# Fitting a nanobody to HapK

How can a few protein loops grip a surface that is both oily and charged? The target is the REDY-like protein HapK from Burkholderiales, and the site mixes aromatic and aliphatic side chains with acids and bases. A binder has to cover the nonpolar parts without stranding charged groups away from water or a partner.

The target sequence is: MKKYLTIAMTNAAEGREADYNDWYENQHVFDVLAIPGVKSAQRFRMSDQSRQQLGYRYMALYEIETADITDIHKAIAQRAGTAAMPRSDAVGTDRMFLDYEVISPRITAEEAEAKRPKS

The starting binder, a nanobody, is: DVQLVESGGGLVQAGGSLGLSCAASGTINLYVTMGWYRQAPGKQREMVATSISEERLDYADSAKGRFTISRDNAKNTVYLQMNSLKPEDTAVYYCNYVLLDFFDPPKDYWGQGTQVTVSS

The predicted pose of the binder on its target:
């Protein structure tokens, strides 16, 4: 098994931000979580102080465990736009998906402080 | 919309080689399965090779050992190297891109096709 982060960067369709956020938060996130191998989901909005260089105001981050990430892609292809994963016209057409494989353990600040060299 | 442009077809003698390429217009930020299909006169279009990723490839039995699919994600381009060509490989070859995301059903795009003719 390998561990991934999948990142979905999106915008709301013009004038549809409330509908988009309601659908994403209350429907879509749970439909993605129903896919075997998807372990967690969290949504983010770009902060007002950030420079918007990529042009995406929103991000969803999924933790995934799978032998092959393309099995997740196949599962999405079978579900997207069906009753298992209903679509919304409130989602903008500009979208970006990235998969990153985990290459290190998660390290907390507490763990890091305990291991710091003493001067 | 994605537009696909194939190139590299032509006339070749049996036993020869050809390389096909297919480039997609614009930036693609979605997951993409790239592939090659072919259609000979009077026959149904058939899969030759597909690439779900750089490592996950599939070949028709008729192509195994002779054809190699590869892809360059930075250029949104898929290639088909065809070796040991036979007259039976004569067909119009089409590239296919299947785009998918978490929101909409998968969407197929097809090139216009490129003629490959293998003379005996």
């Amino acid at each position: 098994m390998k561990k991934y982060l999948t990142i979905a960067m999106t915008n709301a369709a013009e004038g549809r931000e409330a509908d988009y956020n309601d659908w994403y938060e209350n429907q879509h996130v749970f439909d993605v979580l129903a896919i075997p191998g998807v372990k967690s989901a969290q949504r983010f909005r770009m902060s007002d102080q950030s420079r918007q260089q990529l042009g995406y105001r929103y991000m969803a981050l999924y933790e995934i465990e799978t032998a092959d990430i393309t099995d997740i892609h196949k599962a999405i292809a079978q579900r997207a736009g069906t009753a298992a994963m209903p679509r919304s016209d409130a989602v903008g057409t500009d979208r970006m998906f990235l998969d990153y494989e985990v290459i290190s353990p998660r390290i907390t600040a507490e763990e890091a402080e305990a291991k710091r060299p003493k001067s | 919309d994605v537009q696909l442009v194939e190139s590299g077809g032509g006339l070749v003698q049996a036993g020869g080689s050809l390389g096909l390429s297919c480039a997609a217009s614009g930036t693609i930020n979605l997951y993409v399965t790239m592939g090659w299909y072919r259609q000979a006169p009077g026959k149904q279009r058939e899969m030759v090779a597909t690439s779900i990723s750089e490592e996950r490839l599939d070949y028709a039995d008729s192509a195994k050992g002779r054809f190699t699919i590869s892809r360059d994600n930075a250029k949104n381009t898929v290639y088909l190297q065809m070796n040991s060509l036979k007259p039976e490989d004569t067909a119009v070859y089409y590239c296919n891109y299947v785009l998918l995301d978490f929101f909409d059903p998968p969407k197929d795009y097809w090139g216009q096709g490129t003629q490959v003719t293998v003379s005996s």

Every structure and binding change here comes from a computer model's assessment of predicted interfaces, and none is measured. Residues are numbered sequentially along each chain, without an antibody numbering scheme. Each mutant is built on and compared with the baseline, the best design up to that point.

## 1. S53A, F102L and D104Y

In the binder's CDR2, S53 grazes the target's T70. In CDR3, F102 nestles among target T6, V32, Y62, I76 and F97, while D104 forms salt bridges with target R87 and R95. What happens if they become alanine, leucine and tyrosine?

The mutant ranks far lower, and the model cannot place it reliably. Losing the acid that pairs with those arginines is a plausible cause, but the substitutions cannot be judged separately.

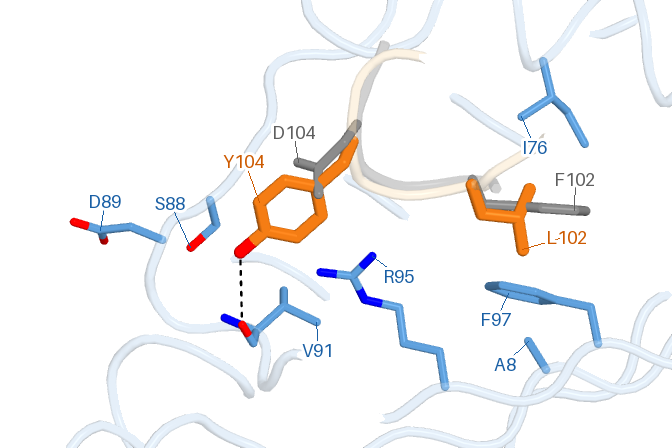
F102L and D104Y near target I76, R95 and F97, with old side chains in gray, new ones in orange and target residues in blue. Dashes in these pictures mark polar contacts in a single prediction; some don't hold up in repeat predictions, and the text doesn't count them.

## 2. Y31L

The binder's Y31, in CDR1, lies against target H73, F97 and D99 and hydrogen-bonds to D99. Can leucine do that job?

Predicted affinity decreases sharply. L31 touches only H73. Elsewhere, binder R56 loses its salt bridge to target D71, and binder F102 loses touch with target V32. Leucine probably lacks both the reach and the polar group that this spot calls for.

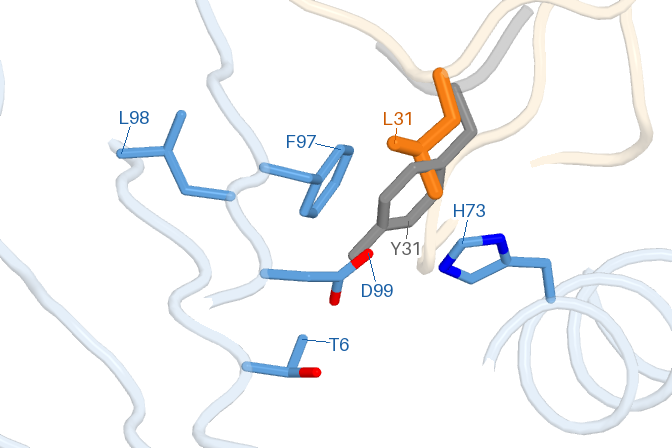
Y31L beside target H73, F97 and D99.

## 3. L100I

The binder's L100, in CDR3, rests on H73 and A77 of a target helix. Does it matter if isoleucine moves the side chain's branch closer to the backbone?

The predicted effect is positive, and L100I joins the baseline. I100 keeps A77 and trades H73 for I76, perhaps a better nonpolar fit. The contacts do not fully explain the gain, since binder F102 also loses a backbone hydrogen bond to target H28, and binder P105 leaves target A80.

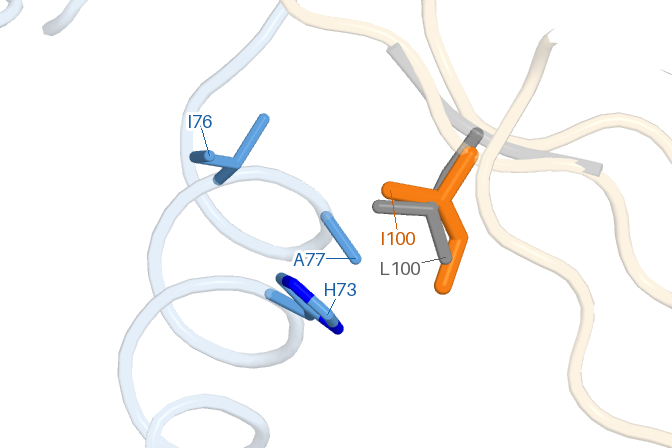
L100I beside target H73, I76 and A77.

## 4. Y31L with I100 in place

Binder Y31 still meets target H73, F97 and D99. How does leucine fare there on the new baseline?

It ranks far lower. L31 again reaches only H73, and the return of the backbone hydrogen bond between binder F102 and target H28 does not compensate. The same result in both backgrounds suggests a need local to position 31.

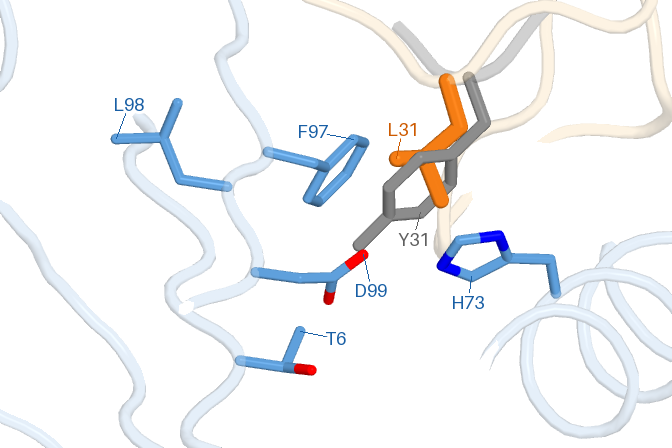
Y31L with target H73, F97 and D99 nearby.

## 5. L30H, Y31M and S53K

Binder L30 leans on target F97, Y31 bridges target H73, F97 and D99, and S53 brushes target T70. What do histidine, methionine and lysine make of these positions?

Together they have a strongly negative predicted effect. H30 keeps F97, and K53 contacts T70 and gains a salt bridge to target D68. M31 touches target H73, F97 and L98 but abandons D99. That loss may outweigh the new charge pair, although no substitution is isolated here.

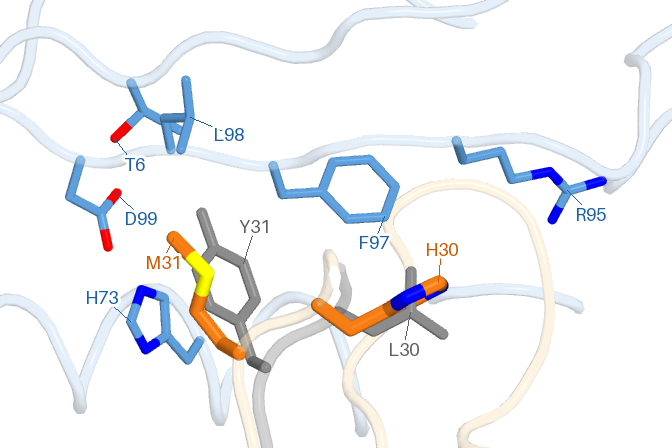
Y31M and L30H near target H73, F97, L98 and D99.

## 6. S53Y, D101Q and F103L

Binder S53 is at the fringe by target T70, and D101 pairs with target R95 while touching F97. Binder F103 is surrounded by target T10, W23, Y24, H28, V91, R95 and F97. How does the interface respond to tyrosine, glutamine and leucine, respectively?

This mutant ranks much lower and yields no trustworthy binding arrangement. Glutamine removes a charge, and leucine offers less surface to an aromatic pocket. Either could be responsible, as could the added bulk at 53.

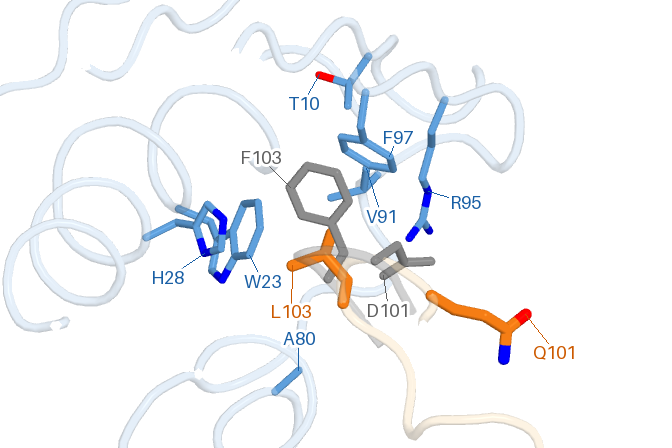
F103L and D101Q among target W23, H28, R95 and F97.

## 7. Y31I

Binder Y31 covers target H73 and F97 and offers its hydroxyl to D99. Is isoleucine a suitable replacement?

Predicted affinity decreases, though less steeply than with leucine. I31 holds H73 and F97 but loses D99, while binder L30 picks up target R95. Keeping F97 may explain the milder penalty.

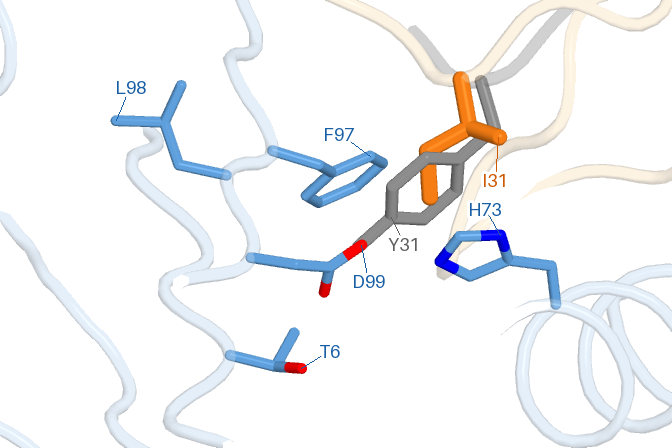
Y31I next to target H73, F97 and D99.

## 8. Y31W

Tryptophan has a larger ring system than tyrosine and a different hydrogen-bond donor. What does it do in place of binder Y31, against target H73, F97 and D99?

The mutant ranks higher, so Y31W is carried forward. W31 keeps those partners, extends to target T6 and I76, and hydrogen-bonds to both H73 and D99. Binder I100 also gains target H73, and binder F102 gains target A8. The indole appears to fill more space between helix and strand while still satisfying the polar groups.

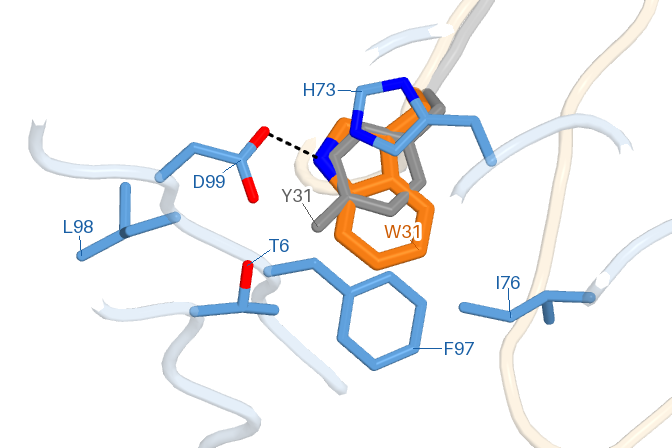
Y31W among target T6, H73, I76, F97 and D99.

## 9. W31H

Binder W31 touches target T6, H73, I76, F97 and D99, with hydrogen bonds to H73 and D99. Can histidine, another nitrogen-bearing ring, stand in?

The predicted effect is large and negative. H31 preserves the hydrogen bonds but loses T6, I76 and F97, and binder F102 loses target A8. Hydrogen bonding seems insufficient without a broad ring surface.

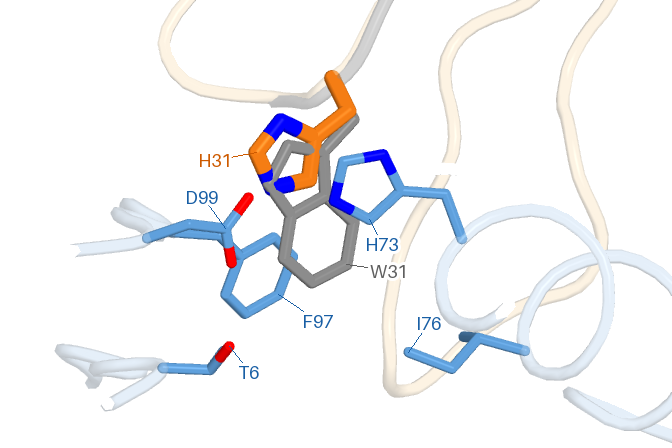
W31H near target T6, H73, I76, F97 and D99.

## 10. L30F

Binder L30 now touches only target F97. What comes of setting a phenylalanine against that ring?

Predicted affinity is essentially unchanged, and the baseline keeps L30. F30 still meets only F97, while binder N29 gains a hydrogen bond to the backbone of target R95. The extra bulk apparently finds little more to cover.

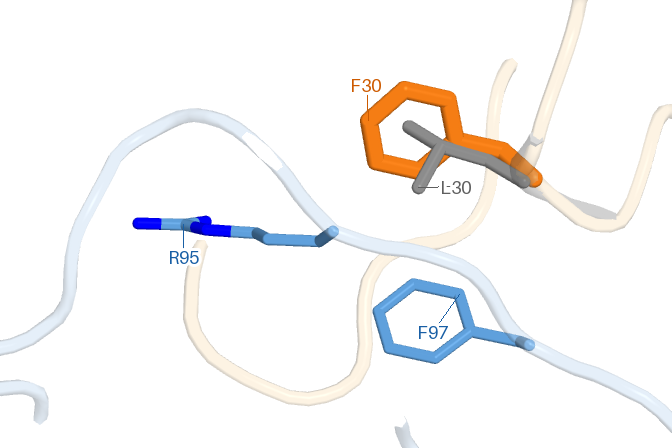
L30F beside target R95 and F97.

## 11. N29R, I52E and F102L

Binder N29 hydrogen-bonds to target Y56, touches M96 and pairs backbone to backbone with F97. Binder I52 rests on target T70, and F102 sits among target T6, A8, V32, Y62, I76 and F97. What follows from arginine, glutamate and leucine at these positions?

Predicted affinity increases, and all three enter the baseline. R29 keeps the old interactions and adds a salt bridge to target D94. E52 keeps T70 and pairs with target K74, which may ease the repulsion between that lysine and binder R56. L102 gives up T6 and A8 but holds the rest.

The new charge pairs are a reasonable explanation, though no single substitution can be credited. F102L also appears in mutant 1, so leucine here need not by itself prevent a well-defined complex.

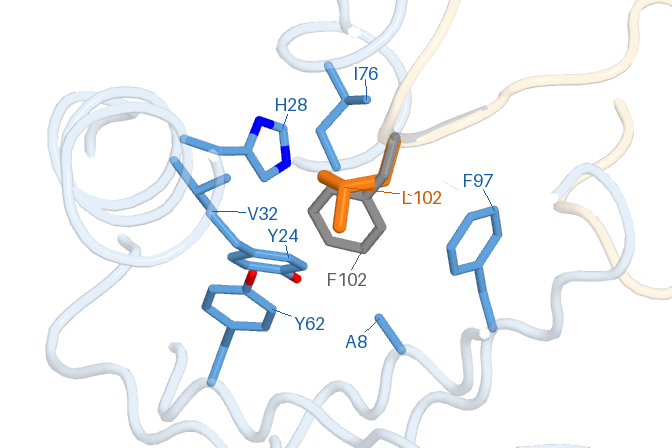
F102L among target V32, Y62, I76 and F97.

## 12. I100L, L102Y and P106F

Binder I100 contacts target H73 and A77, L102 occupies the pocket of target V32, Y62, I76 and F97, and P106 touches target A77. How does CDR3 take to leucine, tyrosine and phenylalanine?

The mutant falls far down the ranking, with no dependable placement on the target. It reverses the helpful L100I, may bury a hydroxyl in a largely nonpolar pocket, and removes a proline that could shape the loop. Their shares of the loss are unknown.

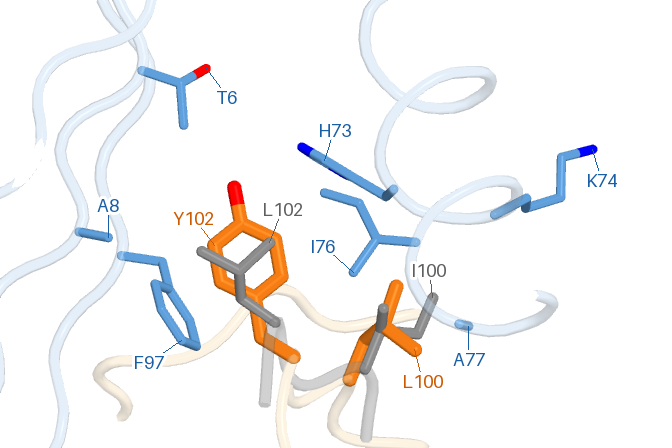
L102Y and I100L near target H73, I76, A77 and F97.

## 13. D101K, L102I and P105L

Binder D101 forms a salt bridge with target R95 and touches F97, L102 sits by target V32, Y62, I76 and F97, and P105 lies against target G81. What about lysine, isoleucine and leucine?

The predicted effect is strongly negative, and the model settles on no convincing complex. Lysine would put a positive charge near R95, making repulsion a likely suspect. A changed pocket fit or a looser loop could also contribute.

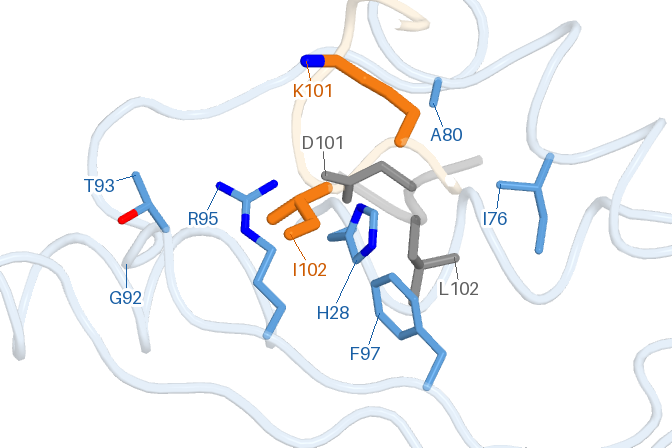
L102I and D101K laid onto the baseline's pose, near target I76, R95 and F97.

## 14. W31L, E52W and R56L

Binder W31 spans target T6, H73, I76, F97 and D99, and E52 pairs with target K74. Binder R56 forms salt bridges with target D68 and D71 and hydrogen-bonds to T70. Can leucine, tryptophan and leucine work through nonpolar contact instead?

Predicted affinity decreases greatly. L31 retains only H73 and F97. W52 touches T70 and K74, and L56 touches T70, but their salt bridges are gone. Leucine at 31 is already costly alone, so the price of uncharging CDR2 remains uncertain.

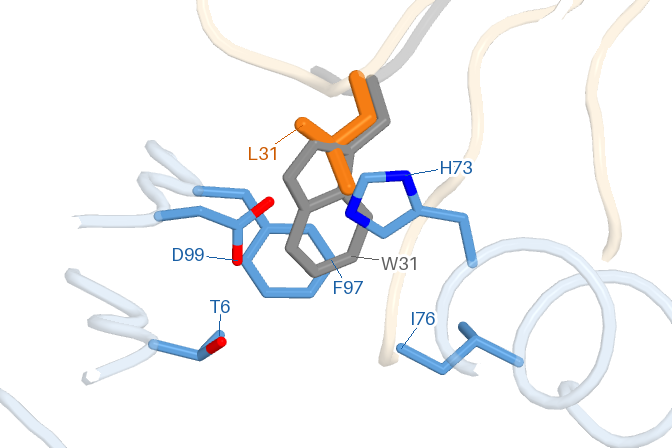
W31L beside target H73, I76, F97 and D99.

## 15. L30Y

Binder L30 lies against target F97. Does a ring with a hydroxyl change anything?

The mutant ranks about level with the baseline, so L30 stays. Y30 contacts F97 and finds no new partner. As with phenylalanine, this position seems to tolerate a ring without profiting from it.

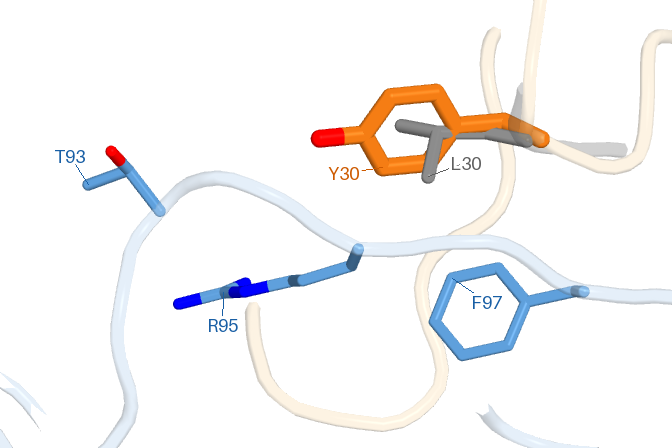
L30Y near target T93, R95 and F97.

## 16. L102G

Binder L102 fits among target V32, Y62, I76 and F97. What happens when glycine removes the side chain altogether?

It ranks far lower. G102 only skims target H28, I76, A80, M85 and F97, and binder I100 loses target H73. The pocket is probably left unfilled, and glycine may also make the loop too flexible.

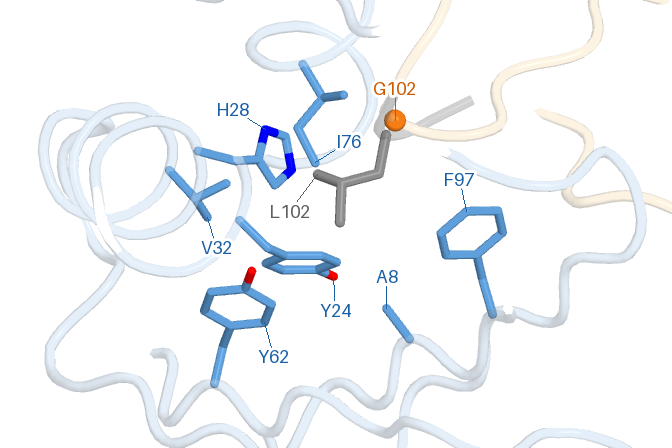
L102G amid target H28, V32, Y62, I76 and F97.

## What does HapK ask of a binder?

The best design is mutant 11, which carries N29R, Y31W, I52E, L100I and F102L. It ranks far higher than the start, and its interface is predicted with confidence.

Its sequence is: DVQLVESGGGLVQAGGSLGLSCAASGTIRLWVTMGWYRQAPGKQREMVATSESEERLDYADSAKGRFTISRDNAKNTVYLQMNSLKPEDTAVYYCNYVLIDLFDPPKDYWGQGTQVTVSS

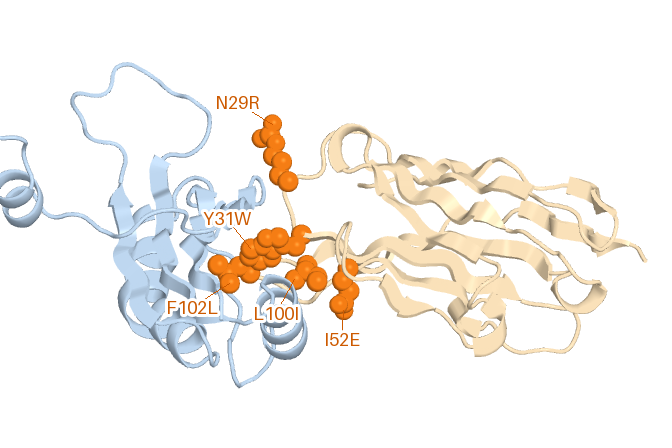
The final complex, with the target in pale blue, the binder in pale orange and side chains that differ from the start as orange spheres.

The predictions favor a large aromatic hydrogen-bond donor at binder position 31, with tryptophan best at covering target H73, I76 and F97 while reaching D99. They prefer isoleucine to leucine at 100, against the target helix, and a substantial nonpolar side chain at 102, either leucine or phenylalanine. Binder F103 fills the pocket by target W23, Y24 and H28, although it is never varied alone. Position 30 accepts leucine, phenylalanine or tyrosine about equally.

Around this core, the favored design matches charges: binder R29 with target D94, binder E52 with target K74, binder R56 with target D68 and D71, and binder D101 and D104 with the target's R95, which D104 shares with R87. The evidence for these pairs comes only from combined substitutions.

The predictions argue most clearly against shrinking position 31 or emptying position 102. More tentatively, they discourage removing the CDR3 acids, replacing its prolines or trading the CDR2 charges for nonpolar bulk.